Q: The target is a bacterial ribose-5-phosphate isomerase, and the starting design is a 63-residue minibinder.

Target: MKIYIGADHKGYNLKEEIKQWLISNNHQVEDCGASELTPMDDYVDYAKNVGNKVSEEKARLAEDSSQNEVGEPRRGSRGIVICGSGAGVDITANKINGIRACLGFNIEQVKAARADDDVNVLALSSDFTIFDDAKLLIDAFLKTPFDPTDNHVRRIEKIKSLES

Starting design: GLTTPEERRDFAISATATIREIEMLTRQLEEVDPGDVEERRFLEDKYAEAIARLDRLLARAAQ

This is the structural model for those sequences.
Amino acid sequence: MKIYIGADHKGYNLKEEIKQWLISNNHQVEDCGASELTPMDDYVDYAKNVGNKVSEEKARLAEDSSQNEVGEPRRGSRGIVICGSGAGVDITANKINGIRACLGFNIEQVKAARADDDVNVLALSSDFTIFDDAKLLIDAFLKTPFDPTDNHVRRIEKIKSLES
Amino acid sequence: GLTTPEERRDFAISATATIREIEMLTRQLEEVDPGDVEERRFLEDKYAEAIARLDRLLARAAQ
């Protein structure tokens, strides 16, 4: 699975740990910044880059969707965005069309966000999430399939109708 | 202590990331404008945090 990751100065070390961990588990990872620790940088820039990448891949796959009906779960790209509280990157990502971001704080909450709402970007707080916990949240995020019941699909379509 | 291959791999990941951050911070502290007190303080705080994190990693590995 292709994963886009981004973090400001507060999330930089956690981003580097997560990136290497994902690579060691045979994921393709693109680092959307910061590429090095950059004092006082703005989380908005990196969350935007991640969100744009995920949204672009989603749009491309939708154009090719006629071949997605083989009974296997559809695989799209995922985003991981990190700042101090996690709220800023979560808010920013959700401003981008096609993105449903969730601030992850426990495994069951992340599973529910995936299964019910087809969350495609996970926001993490570097202030409250250490690497050991981040691994568990990311594992749940990457492995939990969307559950496409009629009510889940209907709610997602209503969310999409709010996008510009 | 580090009892599984996964724990040893994760320790190596975290220690390497932290050592690289310390090296980067050392370079940035050498280069920061002496008059930029706010940026210097930020870098010093991050350096202290990285040193403490490395110490915790090493202590955990020794148990």

How does the binder sit?

A: Its first helix lays Ile13 against target Glu17, Gln20, Trp21 and Phe131, with Met24 and Leu25 against Leu37 in a target loop. From its second helix, Phe42 meets target His9 and Pro39. All structures and outcomes here are computational predictions, not measurements.

Q: Each step mutates the incumbent, the best design so far. What does E39K do?

A: The modelled interface improves, and the mutation is kept. Both glutamate and lysine rest against target Pro39 from the second helix, so the contacts don't explain why reversing the charge helps.

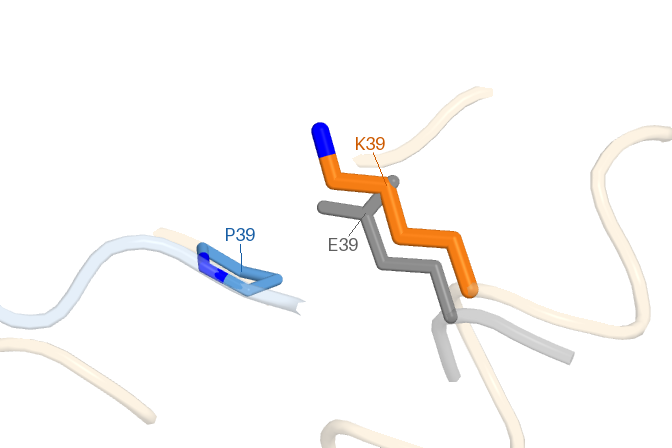
E39K beside target Pro39, with the old side chain gray, the new one orange and the target blue. In every panel, a dashed line is a polar contact in that particular model; the discussion ignores those that don't recur across predictions.

Q: And A17V, in the first helix?

A: This improves the modelled interface and joins the incumbent. Alanine only grazes target Asn13, Glu16 and Glu17, whereas valine settles against the glutamates. Its extra methyl groups probably fill a gap beside their nonpolar stems.

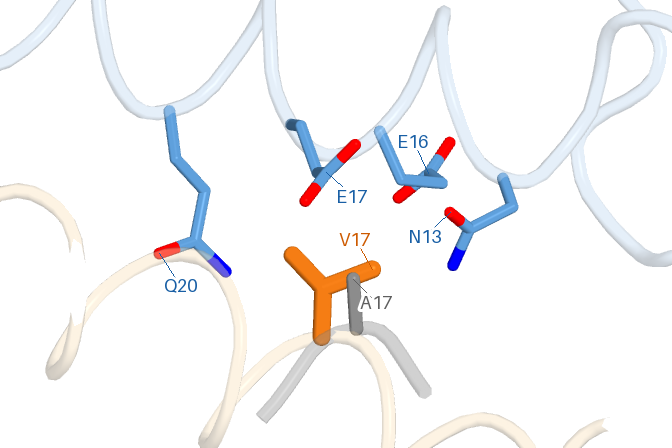
A17V with target Asn13, Glu16, Glu17 and Gln20.

Q: What comes of D10E?

A: The modelled interface deteriorates sharply. This first-helix residue keeps its salt bridge to target Lys135 and stays near the like-charged Asp132, but loses contact with Phe131. The longer acid may fit poorly here.

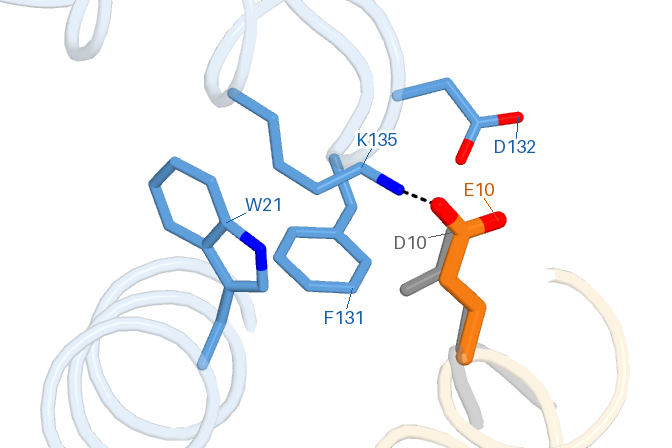
D10E with target Trp21, Phe131, Asp132 and Lys135.

Q: How does M24Q fare?

A: The modelled interface holds about level, so methionine stays. It lies against target Tyr12, Glu36 and Leu37. Glutamine, similarly slender, keeps the Glu36 contact and hydrogen-bonds to Tyr12 and the Leu37 backbone, perhaps compensating for lost nonpolar contact.

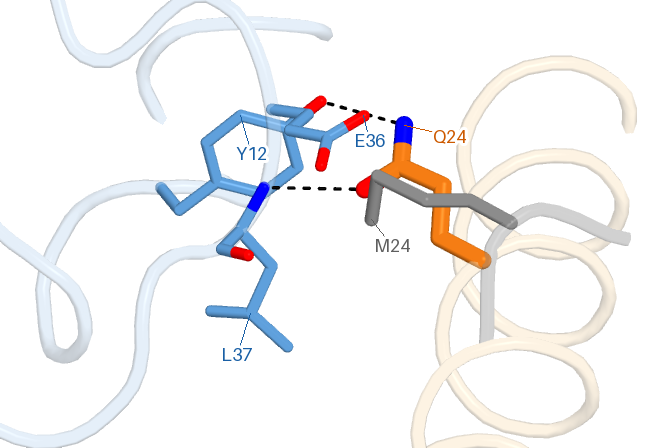
M24Q with target Tyr12, Glu36 and Leu37.

Q: What about F42Y?

A: The modelled interface deteriorates. The ring still meets target His9 and Pro39, but exchanges Leu37 for Met40. Accommodating the added hydroxyl may shift it from a better seat on the loop.

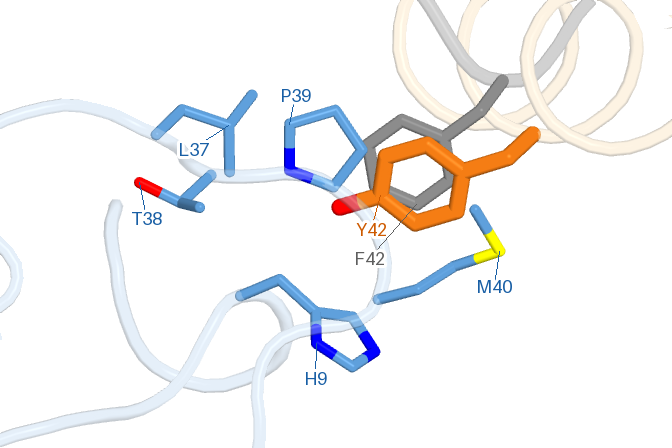
F42Y with target His9, Leu37, Thr38, Pro39 and Met40.

Q: Where does V17I lead?

A: To a deterioration of the modelled interface. Isoleucine retains target Glu16 and Glu17 and reaches Gln20, while binder Arg60 gains a salt bridge to target Asp132. Despite the added contacts, the larger side chain may crowd the target helix.

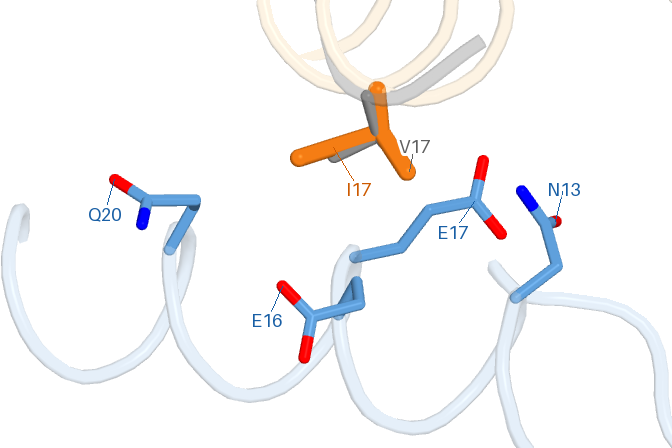
V17I with target Asn13, Glu16, Glu17 and Gln20.

Q: And I13V?

A: The modelled interface deteriorates markedly. Valine touches the same target residues, Glu17, Gln20, Trp21 and Phe131, and binder Arg20 gains a hydrogen bond to target Gln20. Being one carbon smaller, valine plausibly fills this partly aromatic patch less snugly.

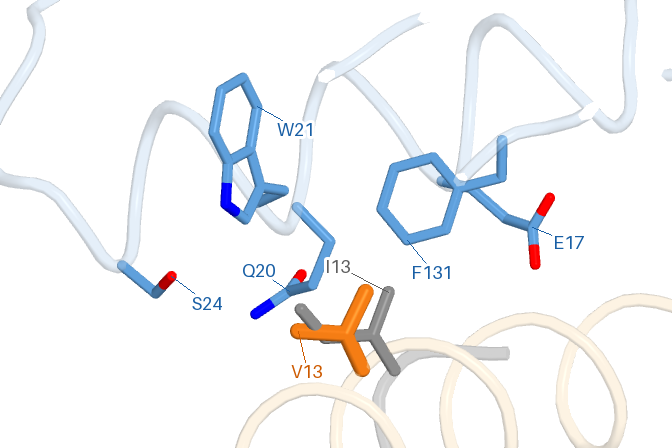
I13V with target Glu17, Gln20, Trp21, Ser24 and Phe131.

Q: What happens with M24F?

A: The modelled interface deteriorates badly. Phenylalanine keeps target Leu37 but loses Tyr12 and Glu36. Binder Arg27 also loses its salt bridge to target Glu36, and binder Gln28 its hydrogen bond to the target's Leu37 backbone. The rigid ring seems to disrupt this neighborhood, outweighing contacts gained elsewhere.

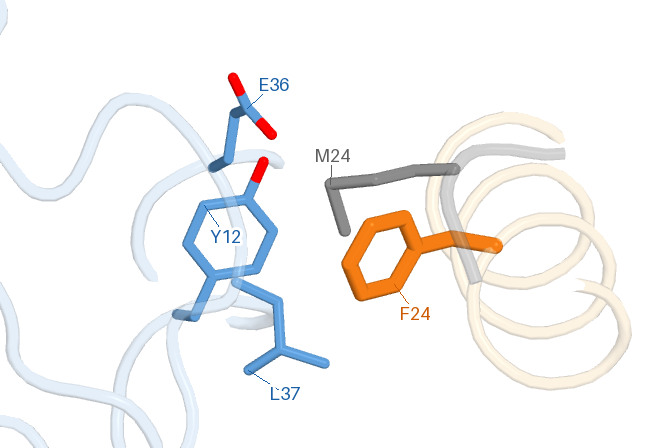
M24F with target Tyr12, Glu36 and Leu37.

Q: What does R9S do?

A: It leaves the modelled interface much the same and is not kept. The first-helix arginine only brushes target Ser24 and Asn25, and serine makes no lasting contact. Binder Glu6 gains a salt bridge to target Lys135, without evident net benefit.

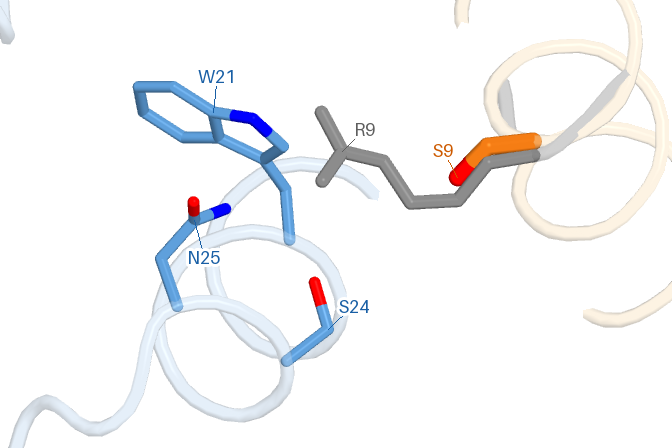
R9S with target Trp21, Ser24 and Asn25.

Q: How about D10N?

A: The modelled interface is essentially unchanged, so aspartate remains. Asparagine gives up the target's Phe131 contact and Lys135 salt bridge, but hydrogen-bonds to Asp132 and Lys135. Relief of charge repulsion, along with a new bridge from binder Glu6 to target Lys135, may balance the loss.

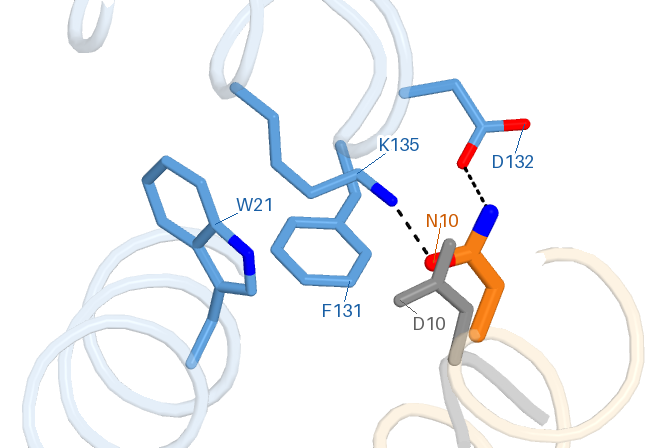
D10N with target Trp21, Phe131, Asp132 and Lys135.

Q: And V17S?

A: At this step the modelled interface deteriorates. Serine trades valine's contacts with target Glu16 and Glu17 for a hydrogen bond to Asn13, while binder Glu21 loses its own bond to that residue. A small polar group apparently cannot replace valine's nonpolar bulk.

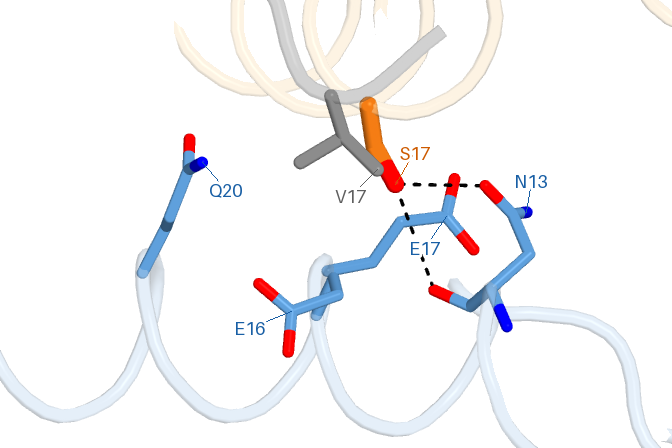
V17S with target Asn13, Glu16, Glu17 and Gln20.

Q: What follows from R53M?

A: A large deterioration in the modelled interface. Arginine extends from the second helix to lie against target Asn13, whereas methionine finds no stable partner. Arginine's reach may matter, as may its positive charge near an acidic target helix.

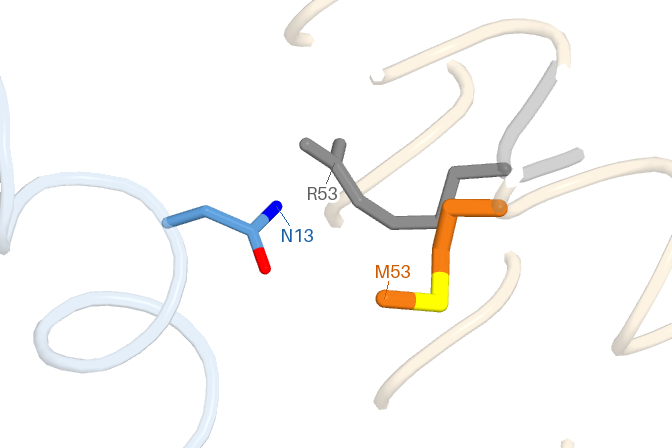
R53M with target Asn13.

Q: How does E21Q compare?

A: The modelled interface stays about even, and the incumbent stands. The first-helix glutamate hydrogen-bonds to target Asn13, while glutamine only skims Tyr12, Asn13 and Leu37. Binder Arg53 picks up a hydrogen bond to target Asn13, possibly making up the difference.

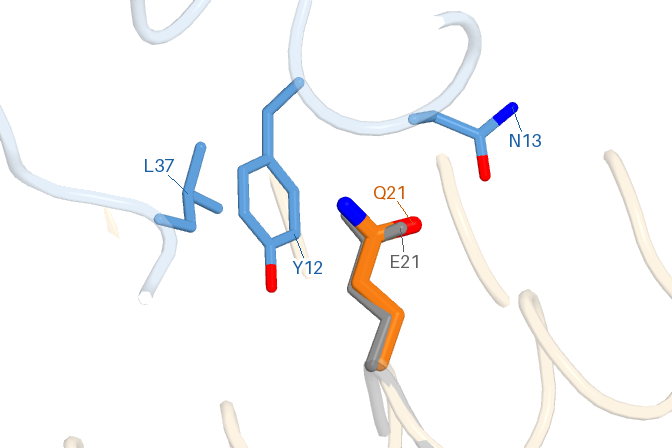
E21Q with target Tyr12, Asn13 and Leu37.

Q: What about F42D?

A: The modelled interface deteriorates steeply. Phenylalanine spans target His9, Leu37 and Pro39, but aspartate scarcely reaches Pro39, and binder Lys46 loses target Leu37 too. A short, charged side chain seems ill suited to covering this largely nonpolar surface.

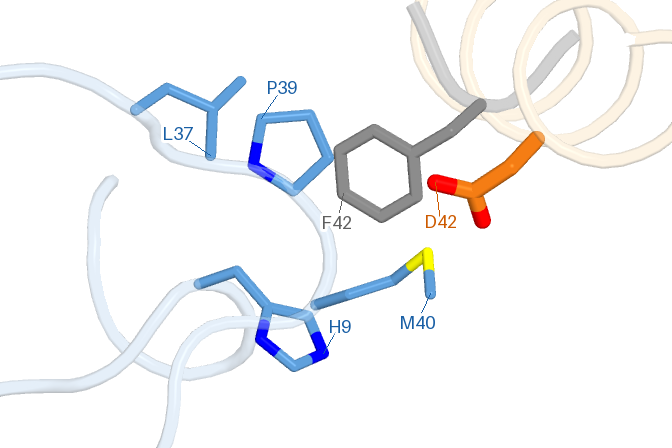
F42D with target His9, Leu37, Pro39 and Met40.

Q: And V17H?

A: Here the modelled interface deteriorates severely. Valine sits against target Glu16 and Glu17, but the histidine variant cannot be placed reliably, so its contacts are unknown. The ring may simply be too large.

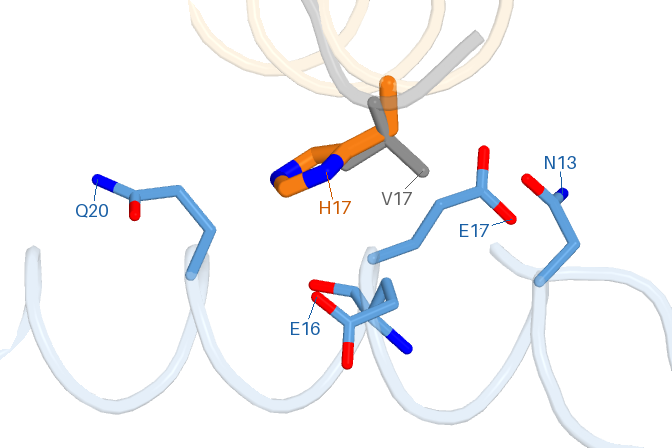
V17H with target Asn13, Glu16, Glu17 and Gln20.

Q: What does L43Y do?

A: The modelled interface improves, making this the new incumbent. Leucine hardly reaches target Pro39 from the second helix, whereas tyrosine rests against it, and binder Phe42 gains contact with target Thr38. Aromatic rings often pair well with proline, which may explain the gain.

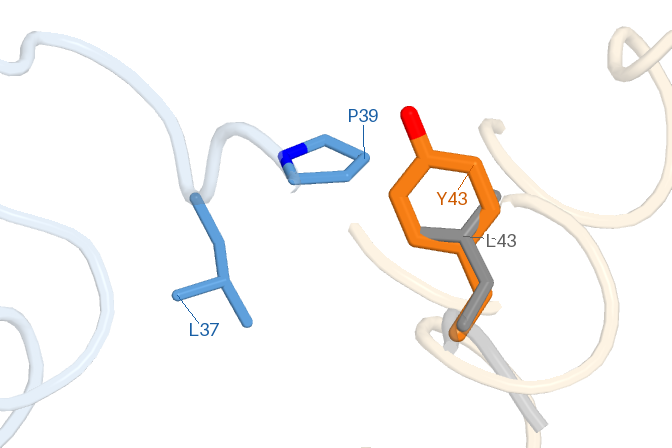
L43Y with target Leu37 and Pro39.

Q: How does L25F turn out?

A: The modelled interface deteriorates greatly. Either side chain contacts target Leu37, but binder Phe42 loses target Thr38 and binder Arg53 loses target Asn13. Although binder Arg20 and Glu21 gain contacts, the bulkier ring may nudge the second helix out of place.

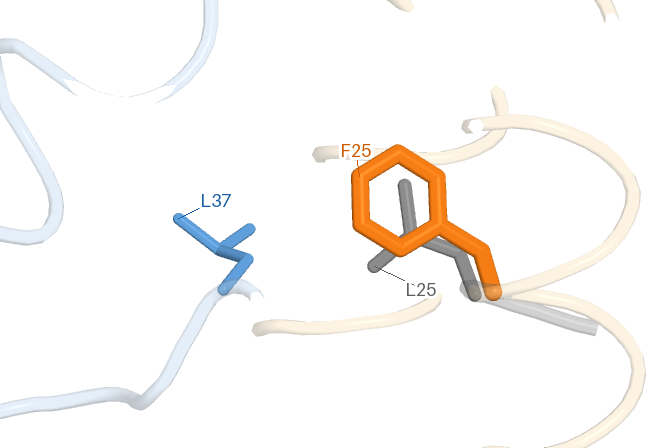
L25F with target Leu37.

Q: What comes of D10S?

A: No appreciable change in the modelled interface, so it is not adopted. Serine replaces the salt bridge to target Lys135 with a hydrogen bond and removes a negative charge near target Asp132. The lost attraction and lost repulsion may roughly cancel.

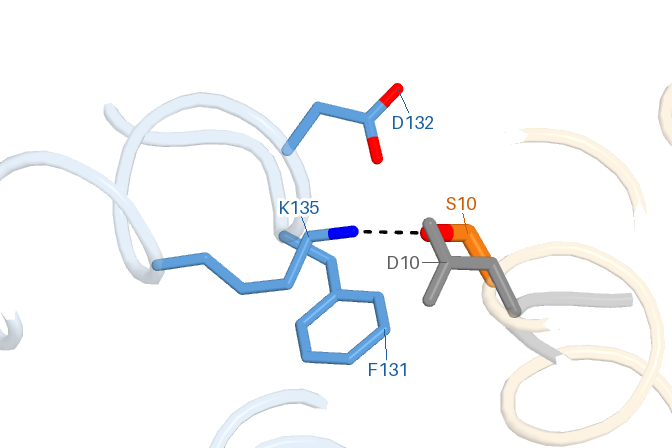
D10S with target Phe131, Asp132 and Lys135.

Q: And T16S?

A: The modelled interface is about as before, and threonine stays. It has no persistent target contact from its place on the first helix, and serine only grazes target Gln20, suggesting a peripheral position.

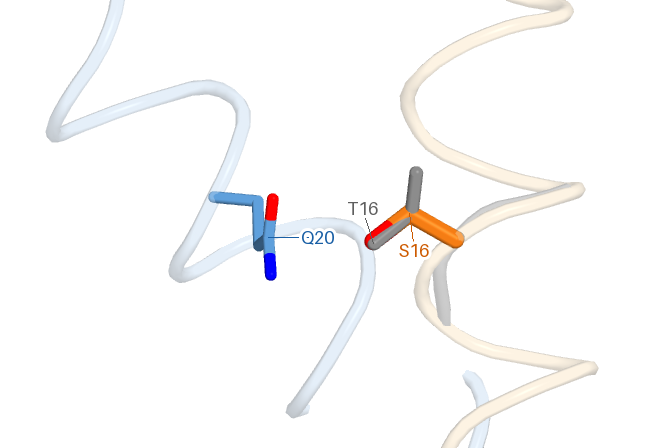
T16S with target Gln20.

Q: Which design is best overall?

A: The one carrying E39K, A17V and L43Y. Its modelled interface is greatly improved over the start and is predicted with confidence.

Final design: GLTTPEERRDFAISATVTIREIEMLTRQLEEVDPGDVEKRRFYEDKYAEAIARLDRLLARAAQ

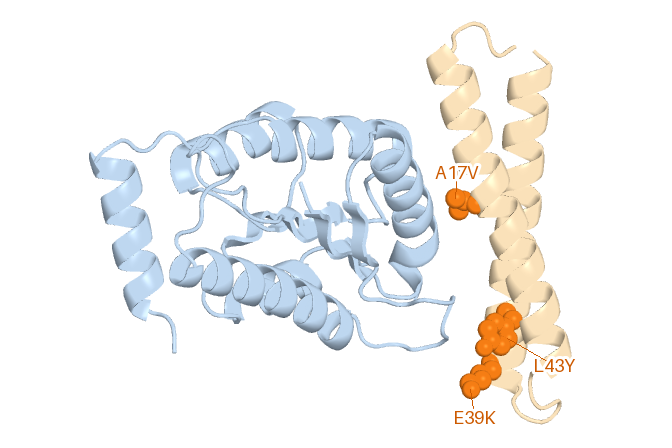
The final complex, with the target pale blue, the binder pale orange and the side chains changed by E39K, A17V and L43Y as orange spheres.

Q: What does this target want from a binder?

A: Along the target's helices, the predictions favor closely sized nonpolar side chains: binder Ile13 against target Trp21 and Phe131, and binder Val17 against target Glu16 and Glu17. Valine appears too small at binder position 13, yet at 17 it beats alanine, serine, isoleucine and histidine. Binder Arg53, beside target Asn13, is strongly preferred to methionine.

Around the target loop from Glu36 to Pro39, they favor a binder with slender methionine or glutamine at 24, leucine at 25, lysine over glutamate at 39, and the aromatic pair Phe42 and Tyr43. They disfavor phenylalanine at 24 or 25, and tyrosine or especially aspartate at 42.

The predictions are more permissive elsewhere on the binder, accepting serine at 9 or 16 and glutamine at 21. Position 10, facing target Lys135, suits a short polar side chain such as aspartate, asparagine or serine, while the longer glutamate is one to avoid.